Designing a minibinder against a dipetalogastin-like protease inhibitor

The surface this binder covers runs from a proline-rich loop, across a short helix bearing cysteine, phenylalanine and histidine, to a stretch of valine and methionine near the C-terminus. It belongs to serine protease inhibitor dipetalogastin-like isoform X2, from Endopterygota. All structures and outcomes here are model predictions, unverified by experiment.

Target sequence: MDYTILFVLLLAATSVSCQWRQCPCPRIYSPLCASDGNTYNSPCEFHCRAHQYQSTYGYRLAVIRMDRCS

Starting binder, a helical protein of 92 residues: SLVAVEFAIKSLKLYIWMLENQEGDEAEYREMIVEYGEEAYAASRGRIRELAAEVREIARRVASASVSERPRYAREARRLLEELEREVAAAQ

Modelled complex:
């Protein structure tokens, strides 16, 4: 078995899992609209995603309004 | 800006509730409470700034409180946050 292929598959799996993992947030709906055009279900979800976003792209998300995006 | 203050208020309400009720990384919850208290003050201008300073201080106390003292400080924090939220709404 060619472990180069296995290594590539492991990298792909870990990359996807680590980058967009579900945030451990309570089911509390307090929506907000962020500068990436997405609606986040709560400040907890936004905080978790903002850390992932900054780690991946080096740019900080901003809150546009404390409601869903139109 | 008032949007930034509103975000900080809702974040504080949520993380204080999580500190009291949700199992998880308490050190992270404490850190977030302190940071959002600082943001509420930093983003505040004019007549709401004094109230935002009180919110900043109570947020620090909630984050540093012992388990036995935490409910008292959390109650005061929620009272101040509701008051600040009303002032922000009135300013918009």
């Amino acid at each position: 078995m060619d472990y180069t292929i296995l290594f590539v598959l492991l990298l792909a799996a870990t990359s996807v899992s680590c980058q967009w993992r579900q945030c451990p947030c309570p089911r509390i709906y307090s929506p907000l609209c962020a500068s990436d055009g997405n609606t986040y279900n709560s400040p907890c979800e936004f905080h978790c995603r903002a850390h992932q976003y900054q780690s991946t792209y080096g740019y900080r998300l901003a809150v546009i309004r404390m409601d869903r995006c139109s | 800006s008032l949007v930034a203050v509103e975000f900080a208020i809702k974040s504080l309400k949520l993380y204080i509730w999580m500190l009291e009720n949700q199992e998880g990384d308490e050190a992270e919850y404490r850190e977030m409470i302190v940071e959002y208290g600082e943001e509420a003050y930093a983003a505040s201008r004019g007549r709401i700034r004094e109230l935002a300073a009180e919110v900043r201080e109570i947020a620090r106390r909630v984050a540093s409180a012992s388990v036995s003292e935490r409910p008292r400080y959390a109650r005061e924090a929620r009272r101040l946050l509701e008051e600040l939220e009303r002032e922000v709404a009135a300013a918009q």

Replacements are always in the binder, and each design is built on and compared with the best so far, the current lead. At the start, helix 1 makes most of the contacts, with helix 2 alongside.

We begin with Y15N and Y36R. Y15, in helix 1, rests on target C44, while Y36, in helix 2, grazes target H47. Applied to this binder, the pair is predicted to be very detrimental to binding. No reliable complex emerges. Losing aromatic surface could be responsible, but the two replacements cannot be separated.

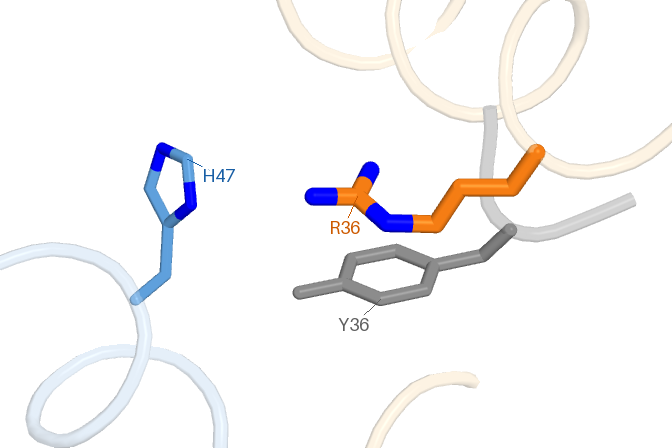
Y36R near target H47, overlaid on the earlier pose, with the old side chain gray, the new one orange and the target blue. Dashes in these pictures mark polar contacts in a single prediction; the description keeps to bonds found in a majority of the models.

Next is L14E, in helix 1, where leucine lies against target I28, P43 and C44. Following this replacement, the binder is expected to bind more strongly. Glutamate packs on P26, P43 and C44 and hydrogen-bonds to S42 and the C44 backbone. It probably satisfies polar groups that leucine can only cover. Binder E39 also gains a salt bridge with target R60. This becomes the current lead.

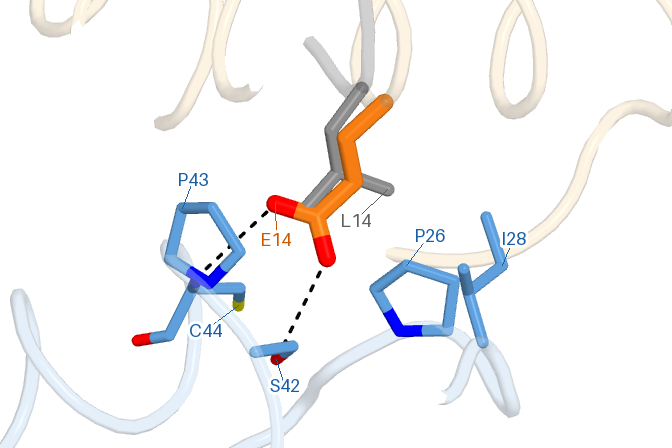
L14E among target P26, I28, S42, P43 and C44.

E35D and E39A alter helix 2 glutamates that both pair with target R60. Given these, the binder is predicted to bind far worse. The model cannot place it with confidence. Aspartate shortens one side chain and alanine removes the other's charge, so the pairing may be lost.

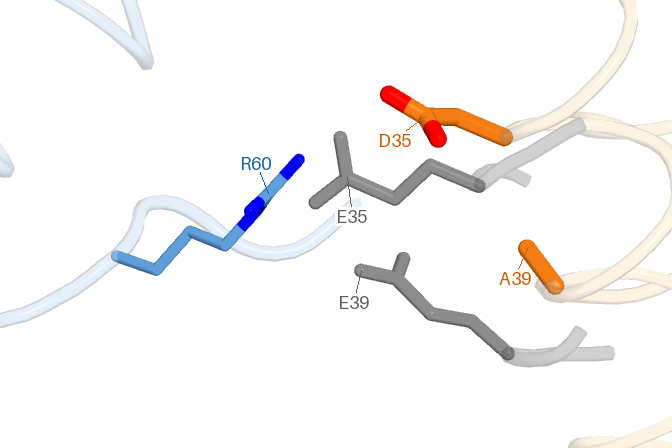
E35D and E39A overlaid near target R60.

F7L and K10N are in helix 1. F7 contacts target L32, P43, F46, V63 and M66, and K10 leans on M66. This variant's predicted interaction gains strength over the current lead. L7 retains P43, V63 and M66, N10 retains M66, and binder M32 now reaches target P43 and C44. Smaller side chains may let the helices settle better, though neither earns the credit alone. Both are carried forward.

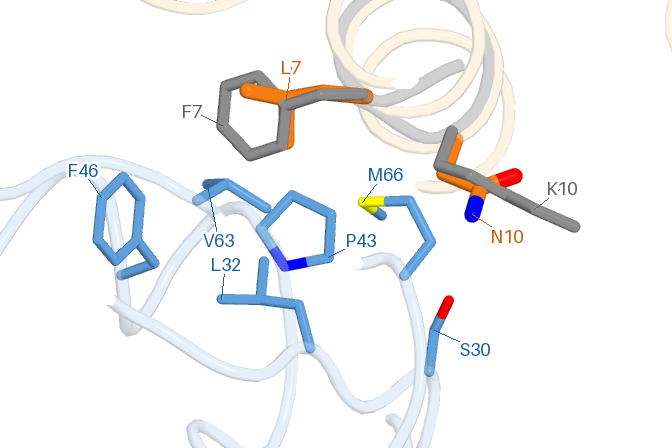
F7L and K10N beside target P43, F46, V63 and M66.

E35F replaces a glutamate that now hydrogen-bonds to target H47 and H51. In the model it appears highly detrimental to binding. Phenylalanine finds no lasting contact, and the binder shifts. A nonpolar ring cannot supply those hydrogen bonds, which plausibly explains the loss.

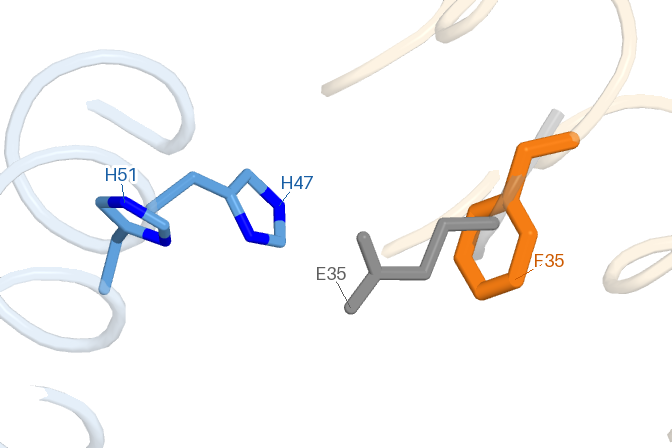
E35F near target H47 and H51.

E14H changes the glutamate bonded to target S42 and the C44 backbone. This replacement is predicted to harm binding severely. No dependable pose results. A largely neutral ring probably cannot reproduce the geometry or charge of the carboxylate.

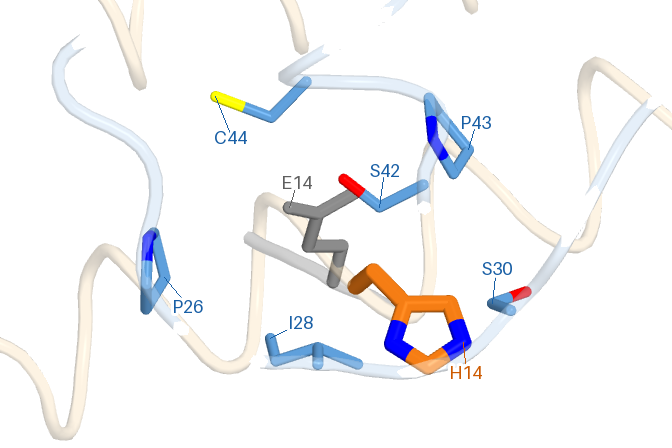
E14H overlaid near target S42, P43 and C44.

In V3F and E35P, the helix 1 valine touches target V63 and I64, and the glutamate bonds to target H47 and H51. Following these changes, modelled binding is much weaker. The binder's placement is uncertain. Phenylalanine may crowd its site, while proline removes a polar side chain and tends to break helices.

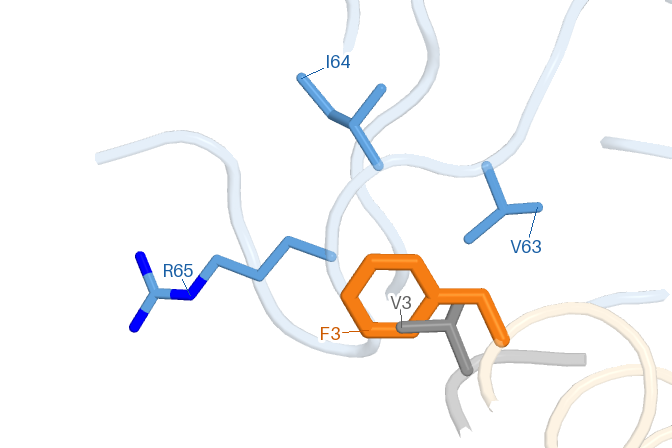
V3F beside target V63, I64 and R65.

M32F concerns a helix 2 methionine lying across target P43, C44 and H47. With this replacement, the binder is predicted to bind worse. The ring contacts H47 and H51 but leaves P43 and C44, and binder E35 loses its bond to H47. A flexible chain seems to suit this space better.

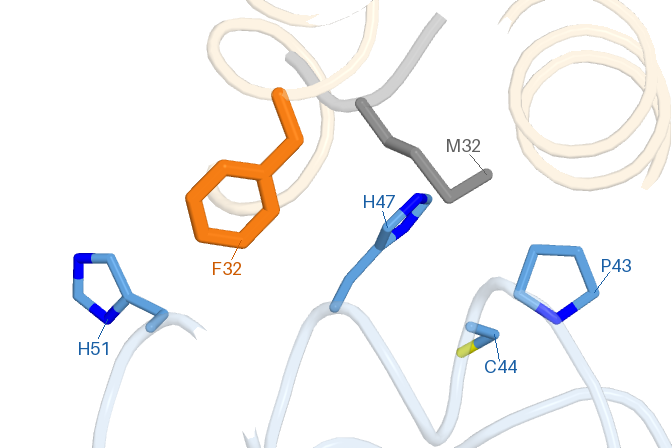
M32F among target P43, C44, H47 and H51.

Consider N10K with Y36R. N10 touches target M66, and Y36 now rests on target F46 and H47. The computed interaction loses a great deal of strength against the current lead. Lysine keeps M66, but arginine keeps only H47, and the pose moves. Added positive charge may be unwelcome on this arginine-rich target.

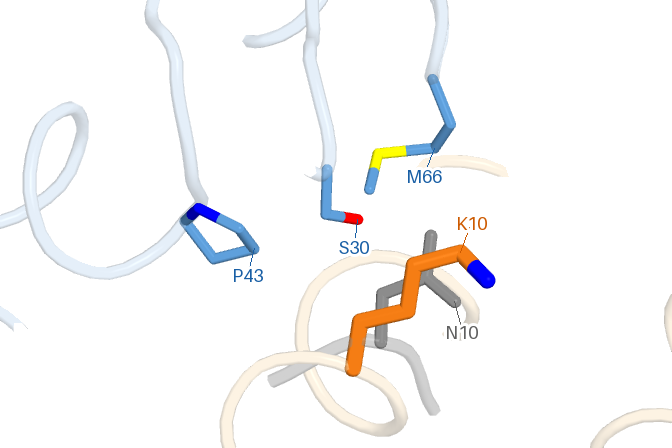
N10K beside target S30, P43 and M66.

E14Q swaps acid for amide at the residue bonded to target S42 and the C44 backbone. It appears very damaging to predicted binding. Glutamine keeps the backbone bond but loses S42 here. Since the two side chains have nearly the same shape, the charged carboxylate itself probably matters.

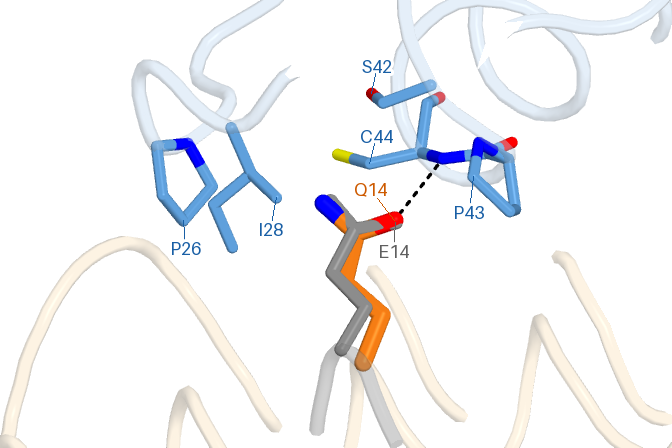
E14Q among target I28, S42 and C44.

E31R and M32N are neighbors in helix 2. E31 has no regular partner, while M32 covers target P43, C44 and H47. Together they are predicted to be detrimental. Arginine gains a hydrogen bond to target H51, but asparagine reaches only H47. The new bond may not repay the lost packing.

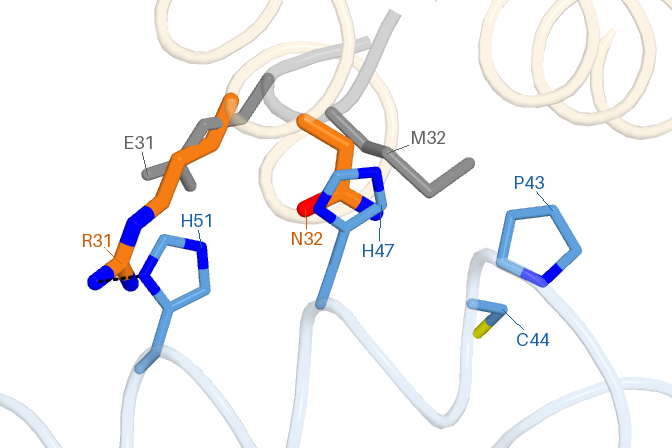
E31R and M32N near target P43, C44, H47 and H51.

Now take Y29G and E57A. Y29, in helix 2, packs against target P26 and C44, whereas E57, in helix 3, makes no lasting target contact. Following these replacements, the binder is expected to bind more strongly. Neither new residue holds a contact, but binder M18 gains P26 and C44, and binder E14 gains P26. Removing the ring may make room for helix 1, although E57A could also contribute. This becomes the current lead.

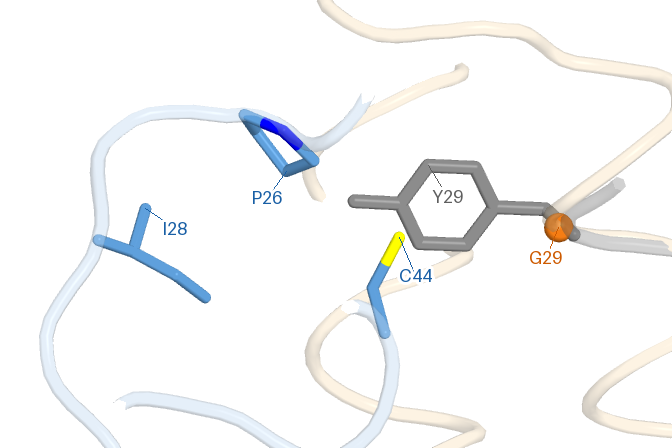
Y29G near target P26, I28 and C44.

N10R and M32Q change the residue on target M66 and the one spanning target P43, C44 and H47. Given both, the binder is expected to bind much worse. Arginine hydrogen-bonds to target S30, P31 and M66, but glutamine keeps only H47, and binder E14 leaves target P26 and I28. Extra hydrogen bonds apparently need not compensate for disturbed packing.

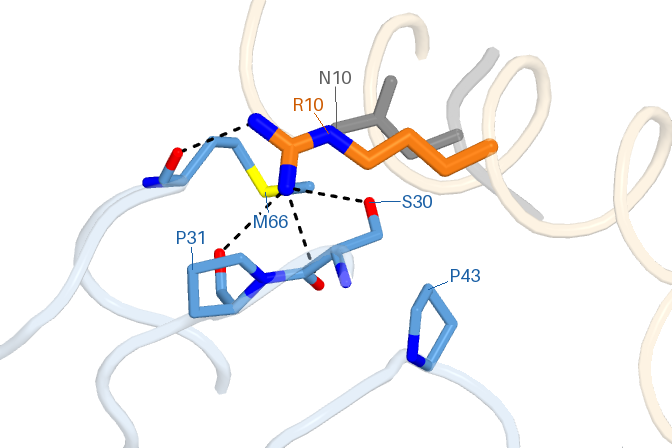
N10R beside target S30, P31, P43 and M66.

E35R reverses the charge of a residue bonded to target H47. The predicted interaction falls far below that of the current lead. The model finds no convincing arrangement. As with phenylalanine, the likely problem is losing an acidic hydrogen-bond acceptor beside the histidine.

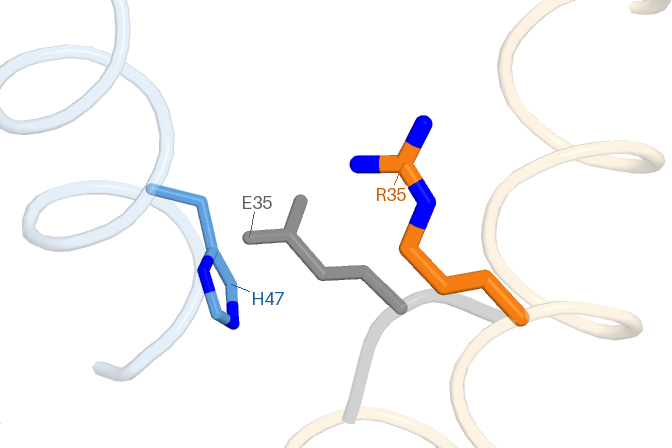
E35R near target H47.

E23K and E39M act at separate sites. E23, in the binder's loop, touches target P26 and bonds to the R27 backbone, while E39 pairs with target R60. The combination appears strongly detrimental in the model. No trustworthy complex forms. Both remove negative charge near target arginines, so either could be responsible.

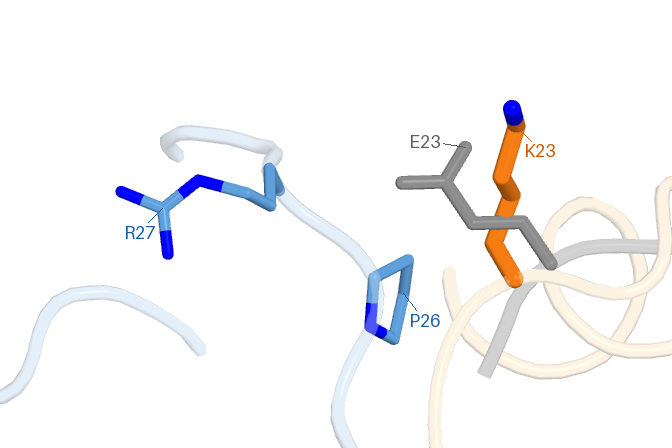
E23K overlaid near target P26 and R27.

E28Y and E35K replace helix 2 glutamates that each bond to target H47, with E28 also touching target P24. These are predicted to weaken binding greatly. The binding mode is unresolved, possibly because the histidine loses its acidic partners.

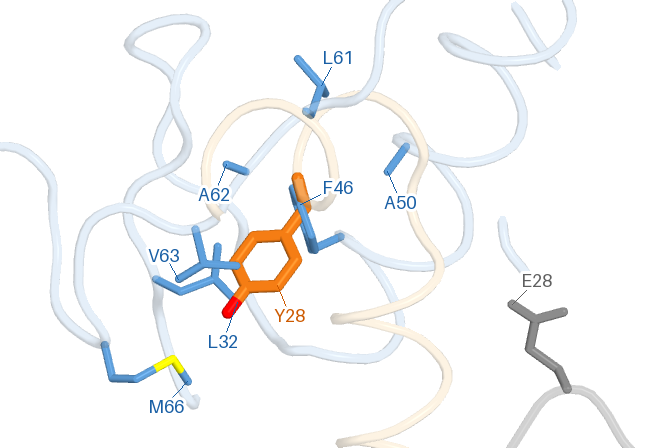
E28Y overlaid on the earlier pose, with target L32, F46, V63 and M66.

E14L and E28D alter the glutamate at target S42 and C44 and the one at target P24 and H47. Following them, computed binding is far weaker. No pose can be trusted. Leucine gives up the hydrogen bonds gained earlier, and aspartate may fall short of H47.

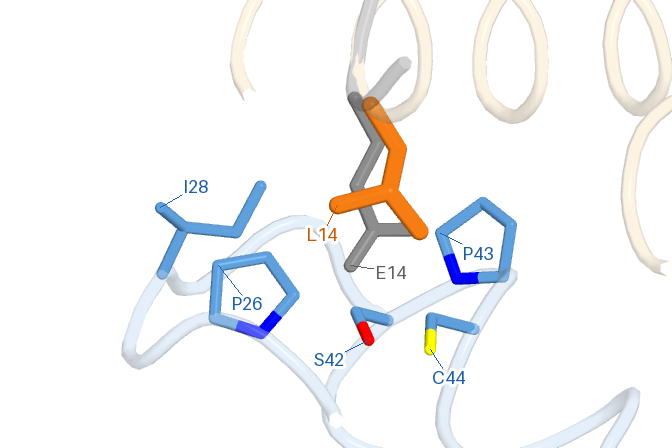
E14L overlaid near target S42, P43 and C44.

E14Q and E39Q neutralize the partners of target S42 and R60, respectively. With both, the binder is predicted to bind far worse. Q14 bonds to S42 as well as the C44 backbone this time, but Q39 loses the salt bridge. Glutamine at 14 fares poorly in both designs, suggesting that these bonds alone may not substitute for charge.

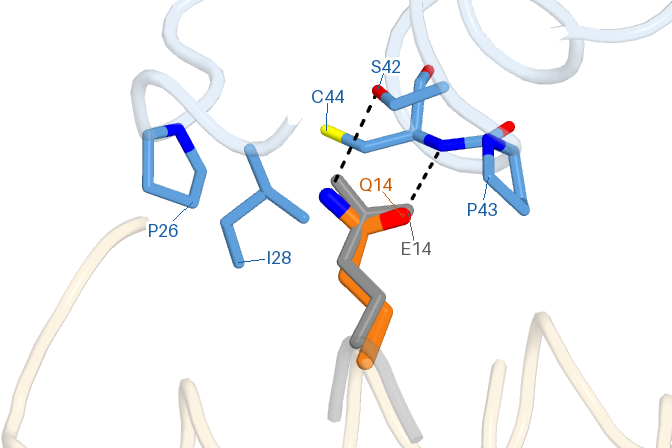
E14Q with target I28, S42 and C44.

The best design carries F7L, K10N, L14E, Y29G and E57A. It is predicted to bind far better than the starting binder, with a confidently modelled interface.

Final sequence: SLVAVELAINSLKEYIWMLENQEGDEAEGREMIVEYGEEAYAASRGRIRELAAEVRAIARRVASASVSERPRYAREARRLLEELEREVAAAQ

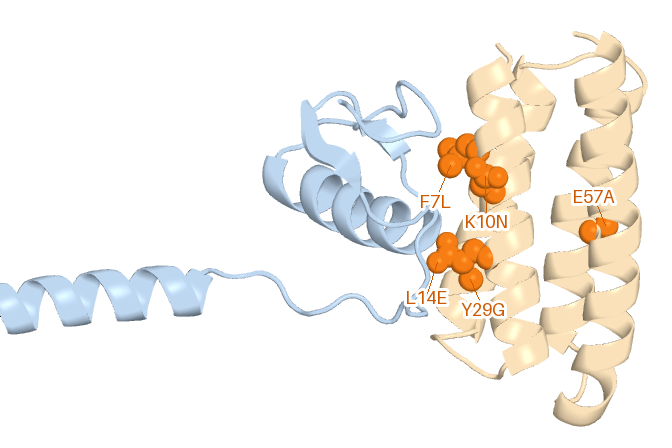
The final complex, target pale blue and binder pale orange, with changed side chains as orange spheres.

For this target, the predictions favor nonpolar packing held in place by glutamates. Binder E14 serves target S42 and the C44 backbone better than leucine, histidine or glutamine. E35 suits target H47, where phenylalanine and arginine fare poorly. E23, E28 and E39 add bonds to the target's R27 backbone, H47 and R60, though none is tested alone.

Around them, binder V3, L7 and N10 cover the target's V63 to M66 stretch, W17 and M18 cover target P26, and Y36 covers target F46 and H47. Position 32 favors flexible, nonpolar methionine, since each alternative tried loses target P43 and C44. Smaller residues at 7, 10 and 29 are favored, with evidence only from paired replacements. The predictions argue against neutralizing or reversing the interface glutamates, and against trading close packing for extra hydrogen bonds.